Redesigning a nanobody against the ACT-like regulatory subunit of acetolactate synthase 3, step by step

The target is the acetolactate synthase 3 regulatory subunit domain protein from Sphingomonadales, and the binder is a nanobody. Every structure here is a computer prediction, and each verdict of better or worse is scored from those predicted interfaces, not from a binding experiment. Residues are numbered sequentially along each chain as shown, not by an antibody scheme.

Target sequence: MNDKIRIDFAMAEGAVLRVLGLIERRGYRLCAIGMTEHEDGETASMELEIAARDAGRDLAVLDRQIRRLVGIRAVARFPMPMASAA
Starting nanobody: QVQLQESGGGLVQTGGSLRLSCKASGRTSSLKAMAWSRQAPGKQREFVASINLSFDSTYYSGSVKGRFTVSRDNAKETVYLQMNDLKPEDSAVYYCAAAGGILFRNSLRSYDYWGRGTQVTVSS

Computed backbone of the complex, before any changes:
Amino acid sequence: MNDKIRIDFAMAEGAVLRVLGLIERRGYRLCAIGMTEHEDGETASMELEIAARDAGRDLAVLDRQIRRLVGIRAVARFPMPMASAA
Amino acid sequence: QVQLQESGGGLVQTGGSLRLSCKASGRTSSLKAMAWSRQAPGKQREFVASINLSFDSTYYSGSVKGRFTVSRDNAKETVYLQMNDLKPEDSAVYYCAAAGGILFRNSLRSYDYWGRGTQVTVSS
Repeated sequence: MNDKIRIDFAMAEGAVLRVLGLIERRGYRLCAIGMTEHEDGETASMELEIAARDAGRDLAVLDRQIRRLVGIRAVARFPMPMASAA
Repeated sequence: QVQLQESGGGLVQTGGSLRLSCKASGRTSSLKAMAWSRQAPGKQREFVASINLSFDSTYYSGSVKGRFTVSRDNAKETVYLQMNDLKPEDSAVYYCAAAGGILFRNSLRSYDYWGRGTQVTVSS
């Protein structure tokens, strides 16, 4: 039932909170959080399990909204949608 | 409550390959990640590679990226480290680690359970 999403981003003040806050404001509950700081010291990845509070949520909309945040480098959903694999 | 058992270490020539295994036993259903670290004589233990058991995503240190591959079996009880194009600087005791909580995957402090290690020696 939970959606799985990975976000690659540039580390900056407030970056993590902006992503998590957006997810919550868009009607998702945060179920699990994993994070990796990359060796460059400038970028990181978050791997999130989230659950929509309502059946009407469209994960593709959330994906696009996350991509607009400052410092977001990539968003991936799991299992990976066939249409977005390219 | 979780025990880890590494195997597969040994002596191998430069350029050769070796496959390490780590079998987890006990209360393994709560595990979120497994990782490999290594420690060479006179050096600090360093992160090598990890796998997120929910995402099947892997992460590698720069020193092994492109040469090493982490994988696991379908039961999620065994994790493997395939080591290709081995170099003398890869010689170390390799340790398996596992974590049950939310974590920074490439921080060794995040891992709650540790194996006893297996020696890998790469000769010239």

The first step makes one swap in CDR3, N106R. The result is a better predicted binder, and R106 joins the template. In the starting design, the side chain of N106 hydrogen-bonds to the backbone of the target's E37. R106 keeps that bond and also lies against T36 and E39 of the target. The likely benefit is reach: arginine is longer, and its positive charge suits a neighborhood containing glutamates.

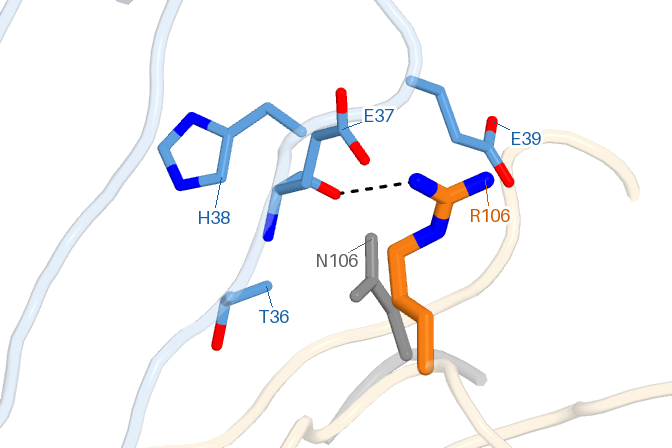
Close-up of N106R, with the old side chain in gray, the new one in orange and the target's T36, E37, H38 and E39 in blue. Throughout, dashed lines are the polar contacts of just the one model drawn; the description keeps to bonds found in a majority of the models.

The next step combines three swaps: K32G in CDR1, with R105Q and R106H in CDR3. It is strongly disfavored by the calculation, and the template stays as it was. Before the change, R105 forms a salt bridge with the target's E47 and a backbone-to-backbone hydrogen bond with M35, while R106 holds T36, E37 and E39. With the three swaps, the model no longer places the binder reliably, so there are no new contacts to read. Loss of positive charge opposite an acidic surface may contribute, but the step cannot say which swap does the harm.

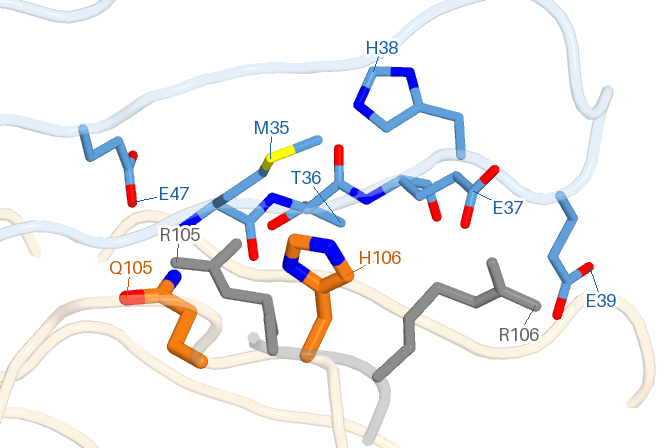
Close-up of R105Q and R106H, laid onto the earlier design's pose, with the target's M35, T36, E37, H38, E39 and E47.

R105Y is tried next, alone. It gives a better predicted binder, and Y105 is carried forward. R105 had a salt bridge to the target's E47; Y105 replaces it with a side-chain hydrogen bond to the same residue, keeps the backbone pairing with M35, and spreads over G34, M35, T36 and E47. Nearby, the binder's G101 gains a backbone pairing with I33, while N52 loses its bond to E47. A plausible reason is that the broad aromatic ring covers more of the strand than arginine did, which outweighs the lost charge pair.

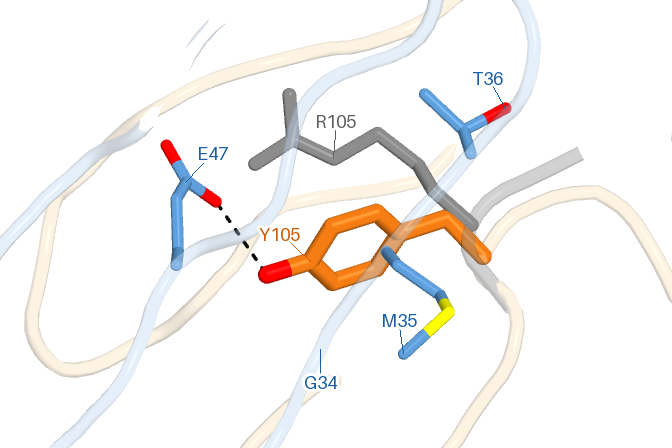
Close-up of R105Y with the target's G34, M35, T36 and E47.

The following step is K32R in CDR1. The calculation sees essentially no difference, so K32 stays in the template. Lysine sits against the target's A32 and forms a salt bridge with E49, and arginine does exactly the same. Both side chains are long and positively charged, which probably explains the tie.

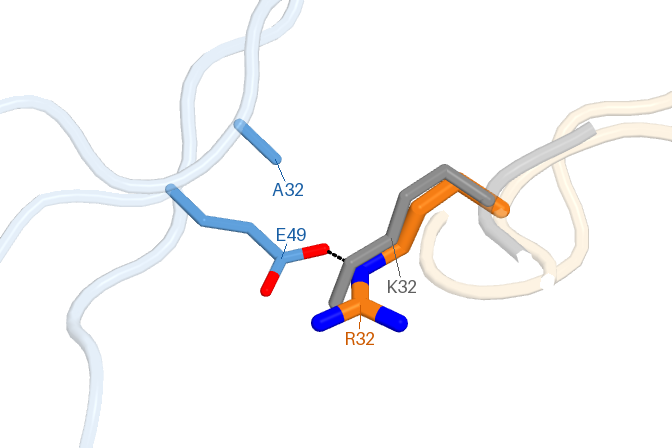
Close-up of K32R with the target's A32 and E49.

Now G101Q, in CDR3. This makes a poorer predicted binder, and G101 is retained. The glycine has no side chain to offer, but its backbone pairs with the backbone of the target's I33. In the variant that pairing is gone, Q101 finds no lasting contact of its own, and R106 no longer rests against T36. The lost backbone pairing is a likely part of the cost, though the contacts do not show why glutamine disturbs it here.

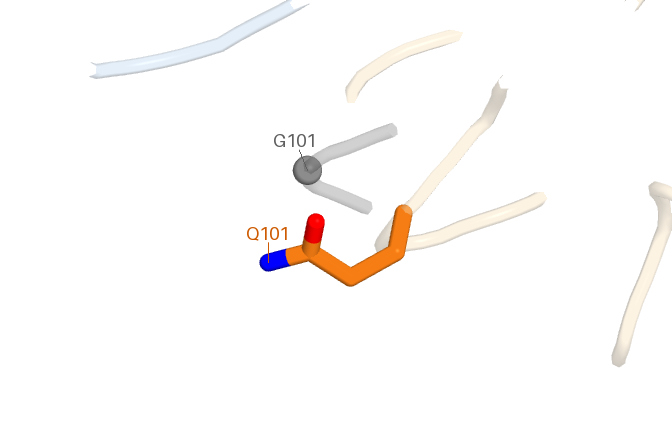
Close-up of G101Q, with no target residue close enough to be drawn.

L103V, two positions along the same loop, comes next. It is favored by the calculation, and V103 enters the template. L103 pairs through its backbone with the target's I33 and M35, and its side chain touches G34. V103 keeps both backbone pairings but gives up the touch on G34. Nothing in the contacts accounts for the gain; perhaps the smaller side chain simply fits more easily.

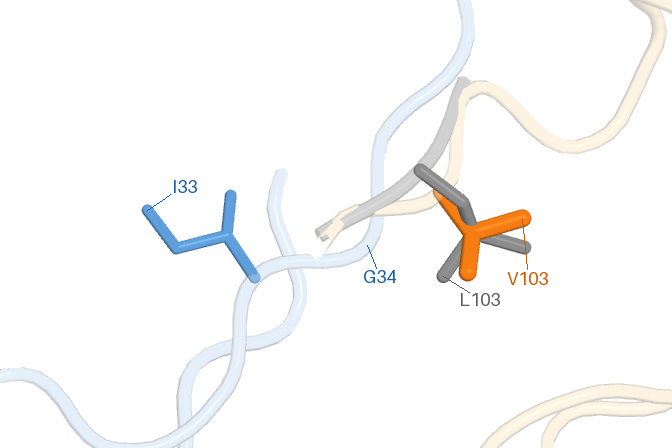
Close-up of L103V with the target's I33 and G34.

With V103 in place, K32R is tested again. Once more the prediction hardly moves, and K32 remains. The arginine repeats the lysine's contacts, lying along the target's A32 and pairing with E49. The binder's I102 loses its touch on I33, with no visible effect on the verdict. As before, the likeliest reading is that either long, positive side chain can answer E49.

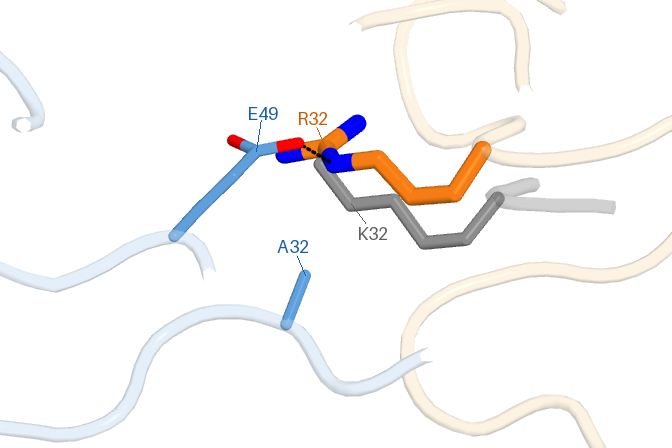
Close-up of K32R in the updated template, with the target's A32 and E49.

The next swap is Y59D, in CDR2. It comes out level with the template, which keeps Y59. The tyrosine rests on the target's T36 and hydrogen-bonds to E47. Aspartate gives up both of those contacts and makes a hydrogen bond to T36 instead. Around it, Y105 loses its packing against E47, and R106 shifts its packing from T36 to E39. The new polar bond may offset what the ring provided, but the contacts alone would not have predicted a tie.

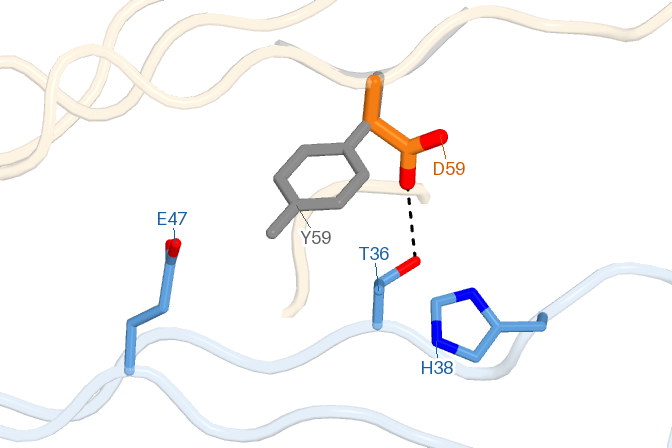
Close-up of Y59D with the target's T36, H38 and E47.

F55L follows, also in CDR2. It is a far poorer predicted binder, and F55 stays. The phenylalanine nestles among the target's K4, I5, E47, L48 and F78, spanning neighboring strands. Leucine still reaches K4, E47 and F78 but loses I5 and L48, and the adjacent S54 loses its backbone hydrogen bond to K4. Leucine is also greasy, so the problem is probably size and shape: it is smaller than phenylalanine, has no aromatic ring, and fills less of this patch.

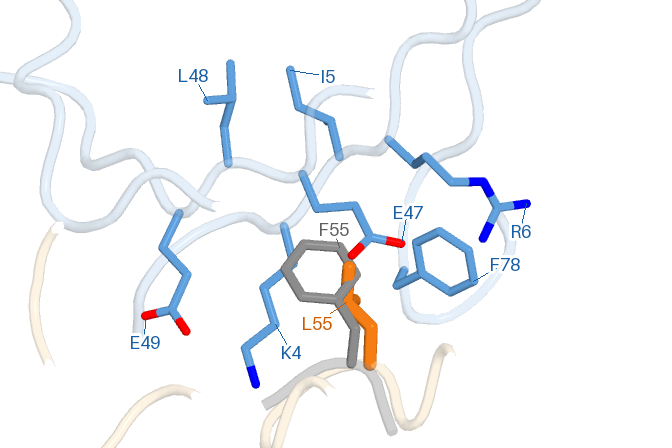
Close-up of F55L with the target's K4, I5, R6, E47, L48, E49 and F78.

Another step brings together S54W in CDR2 and Y105T and R106P in CDR3. The calculation disfavors it heavily, and none of the three is kept. W54 keeps the backbone bond to the target's K4 and covers A32, I33, G34, E47 and E49, but the hydrogen bond from S54 to E49 disappears. T105 keeps the backbone pairing with M35 and adds one with E37, yet of the tyrosine's side-chain contacts only the packing against T36 remains. P106 has no stable contact, where R106 had bonded to and rested on T36. The extra surface from tryptophan evidently does not rescue the set, and the individual costs cannot be separated.

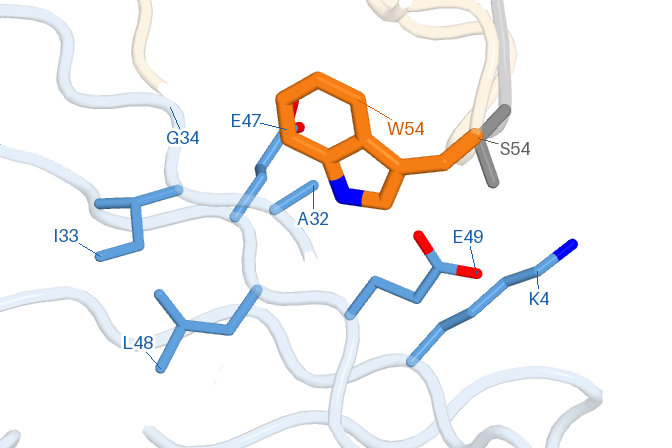
Close-up of S54W with the target's K4, A32, I33, G34, E47, L48 and E49.

Three CDR3 swaps are then made together: G101T, V103M and Y105N. The outcome is a much poorer predicted binder, and the template is unchanged. T101 loses the backbone pairing with the target's I33 and only grazes that residue. M103 keeps its pairing with M35 but not the one with I33. N105 still pairs with M35 and hydrogen-bonds to T36, but the wide contact made by the tyrosine is gone. Weaker backbone pairing and a smaller side chain at 105 are both reasonable suspects, with no way to divide the blame.

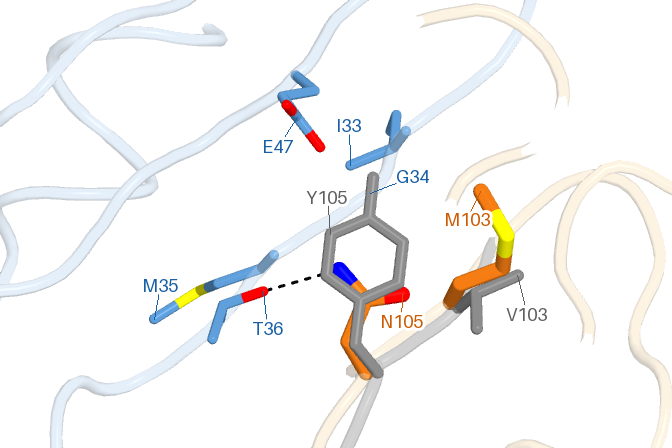
Close-up of V103M and Y105N with the target's I33, G34, M35, T36 and E47.

The next combination is S57G in CDR2 with I102V and R106N in CDR3. It falls far below the template, and all three are dropped. In the template, S57 hydrogen-bonds to the target's E47, I102 rests on I33, and R106 both bonds to and covers T36. The variant has no dependable placement, so its contacts cannot be compared. Glycine has no side chain to replace the serine's bond, and the other two replacements are smaller than the originals, so lost contact is a fair guess, but only for the set as a whole.

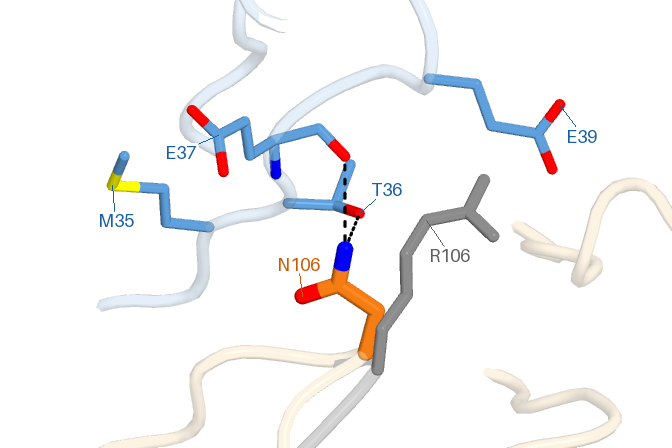
Close-up of R106N with the target's M35, T36, E37 and E39.

Position 55 is revisited with F55K. It is a far poorer predicted binder, and F55 stays again. The template's phenylalanine fills the patch formed by the target's K4, I5, E47, L48 and F78; with lysine there, the predicted complex loses its dependable placement. A charged side chain is a poor match for a largely greasy patch, and K4 beside it carries the same positive charge.

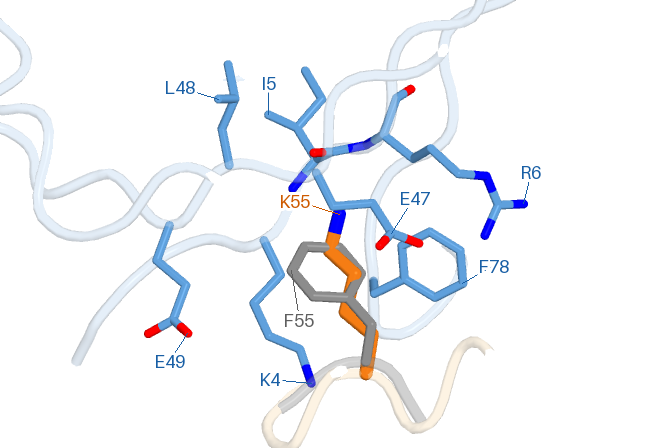
Close-up of F55K, laid onto the earlier design's pose, with the target's K4, I5, R6, E47, L48, E49 and F78.

A33I in CDR1 now joins I102F and Y105R in CDR3. The calculation strongly disfavors the trio, and the template holds. The binder's A33 makes no lasting contact, and the isoleucine replacing it just grazes the target's G34. F102 lies against C31 and I33, one residue more than I102 touched. R105 restores the salt bridge to E47 and keeps the backbone pairing with M35, but loses the tyrosine's broad packing. That loss may matter, since tyrosine was favored over arginine when tested alone, but the other two swaps could share the blame.

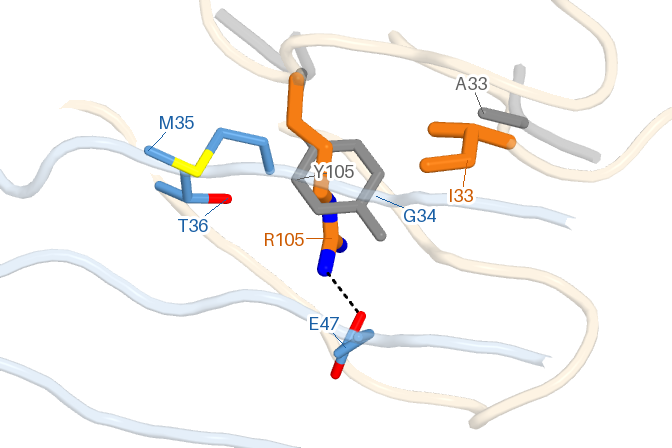
Close-up of A33I and Y105R with the target's G34, M35, T36 and E47.

S54D is a single swap in CDR2. It makes a poorer predicted binder, so S54 remains. The serine has a backbone hydrogen bond to the target's K4 and a side-chain bond to E49. Aspartate gains a salt bridge with K4 but loses both of those bonds, and its negative charge sits close to that of E49. Repulsion between the two is the probable cost.

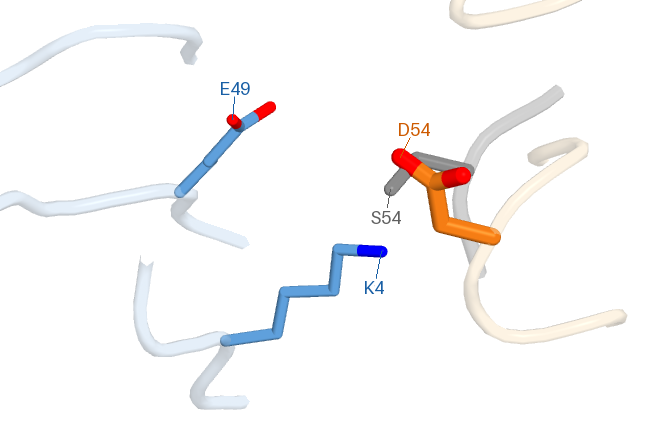
Close-up of S54D with the target's K4 and E49.

The next step joins K32R, S54N and G101Q. The set is favored by the calculation, and all three swaps enter the template. R32 keeps the salt bridge to the target's E49 and also lies against it. N54 preserves both of the serine's bonds, to K4 and E49. Q101 now keeps the backbone pairing with I33, while its side chain bonds to the backbone of C31 and rests on A32. Elsewhere, K65 gains a salt bridge with E39. The added polar and charged contacts are a sensible explanation for the gain, but credit belongs to the group: K32R alone changed nothing, G101Q alone did worse in an earlier template, and S54N was never tested alone.

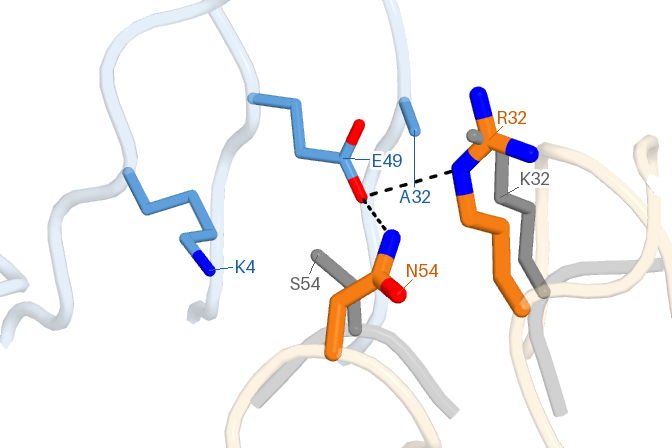
Close-up of K32R and S54N with the target's K4, A32 and E49.

This is the best design overall, and a far better predicted binder than the starting nanobody. It carries K32R, S54N, G101Q, L103V, R105Y and N106R.

Final nanobody: QVQLQESGGGLVQTGGSLRLSCKASGRTSSLRAMAWSRQAPGKQREFVASINLNFDSTYYSGSVKGRFTVSRDNAKETVYLQMNDLKPEDSAVYYCAAAGQIVFYRSLRSYDYWGRGTQVTVSS

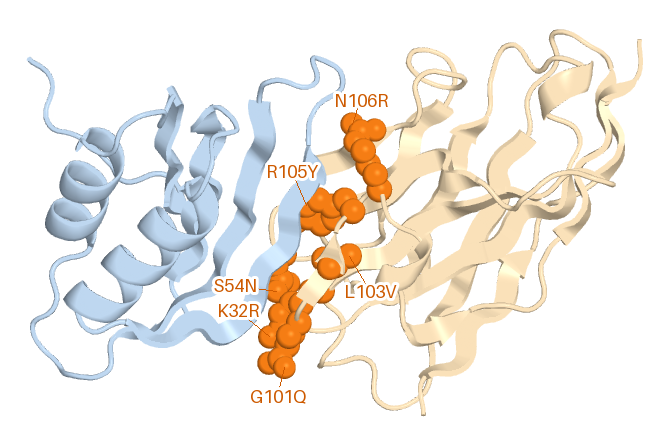
The whole final complex, with the target in pale blue, the binder in pale orange and the side chains that differ from the start as orange spheres.

What does this target want from a binder? The predictions favor, above all, an aromatic side chain at 55 to fill the patch around K4, I5, E47, L48 and F78. Phenylalanine does this, while leucine and lysine each fail badly on their own. Next to it, position 54 suits a small, uncharged polar residue that can bond to both K4 and E49. Serine and asparagine both do so; aspartate is disfavored, and tryptophan appears only in a failed combination.

In CDR3, the predictions favor tyrosine at 105, which joins broad packing to a hydrogen bond with E47, and arginine at 106, which beats asparagine in a direct test. Valine is favored over leucine at 103, where backbone pairing with the target's strand seems to matter more than side-chain reach. Position 101 should keep its own pairing with I33; glutamine manages this in the final design but not in an earlier one, so its value depends on context.

At 32, a long positive side chain answers E49, and lysine and arginine look interchangeable. Position 59 tolerates tyrosine or aspartate. S57 and I102 make useful-looking contacts, but their replacements were tried only in groups, so their importance remains open.

The main things to avoid are a small or charged residue at 55, a negative charge at 54 beside E49, and changes that break the CDR3 backbone pairing with I33 and M35.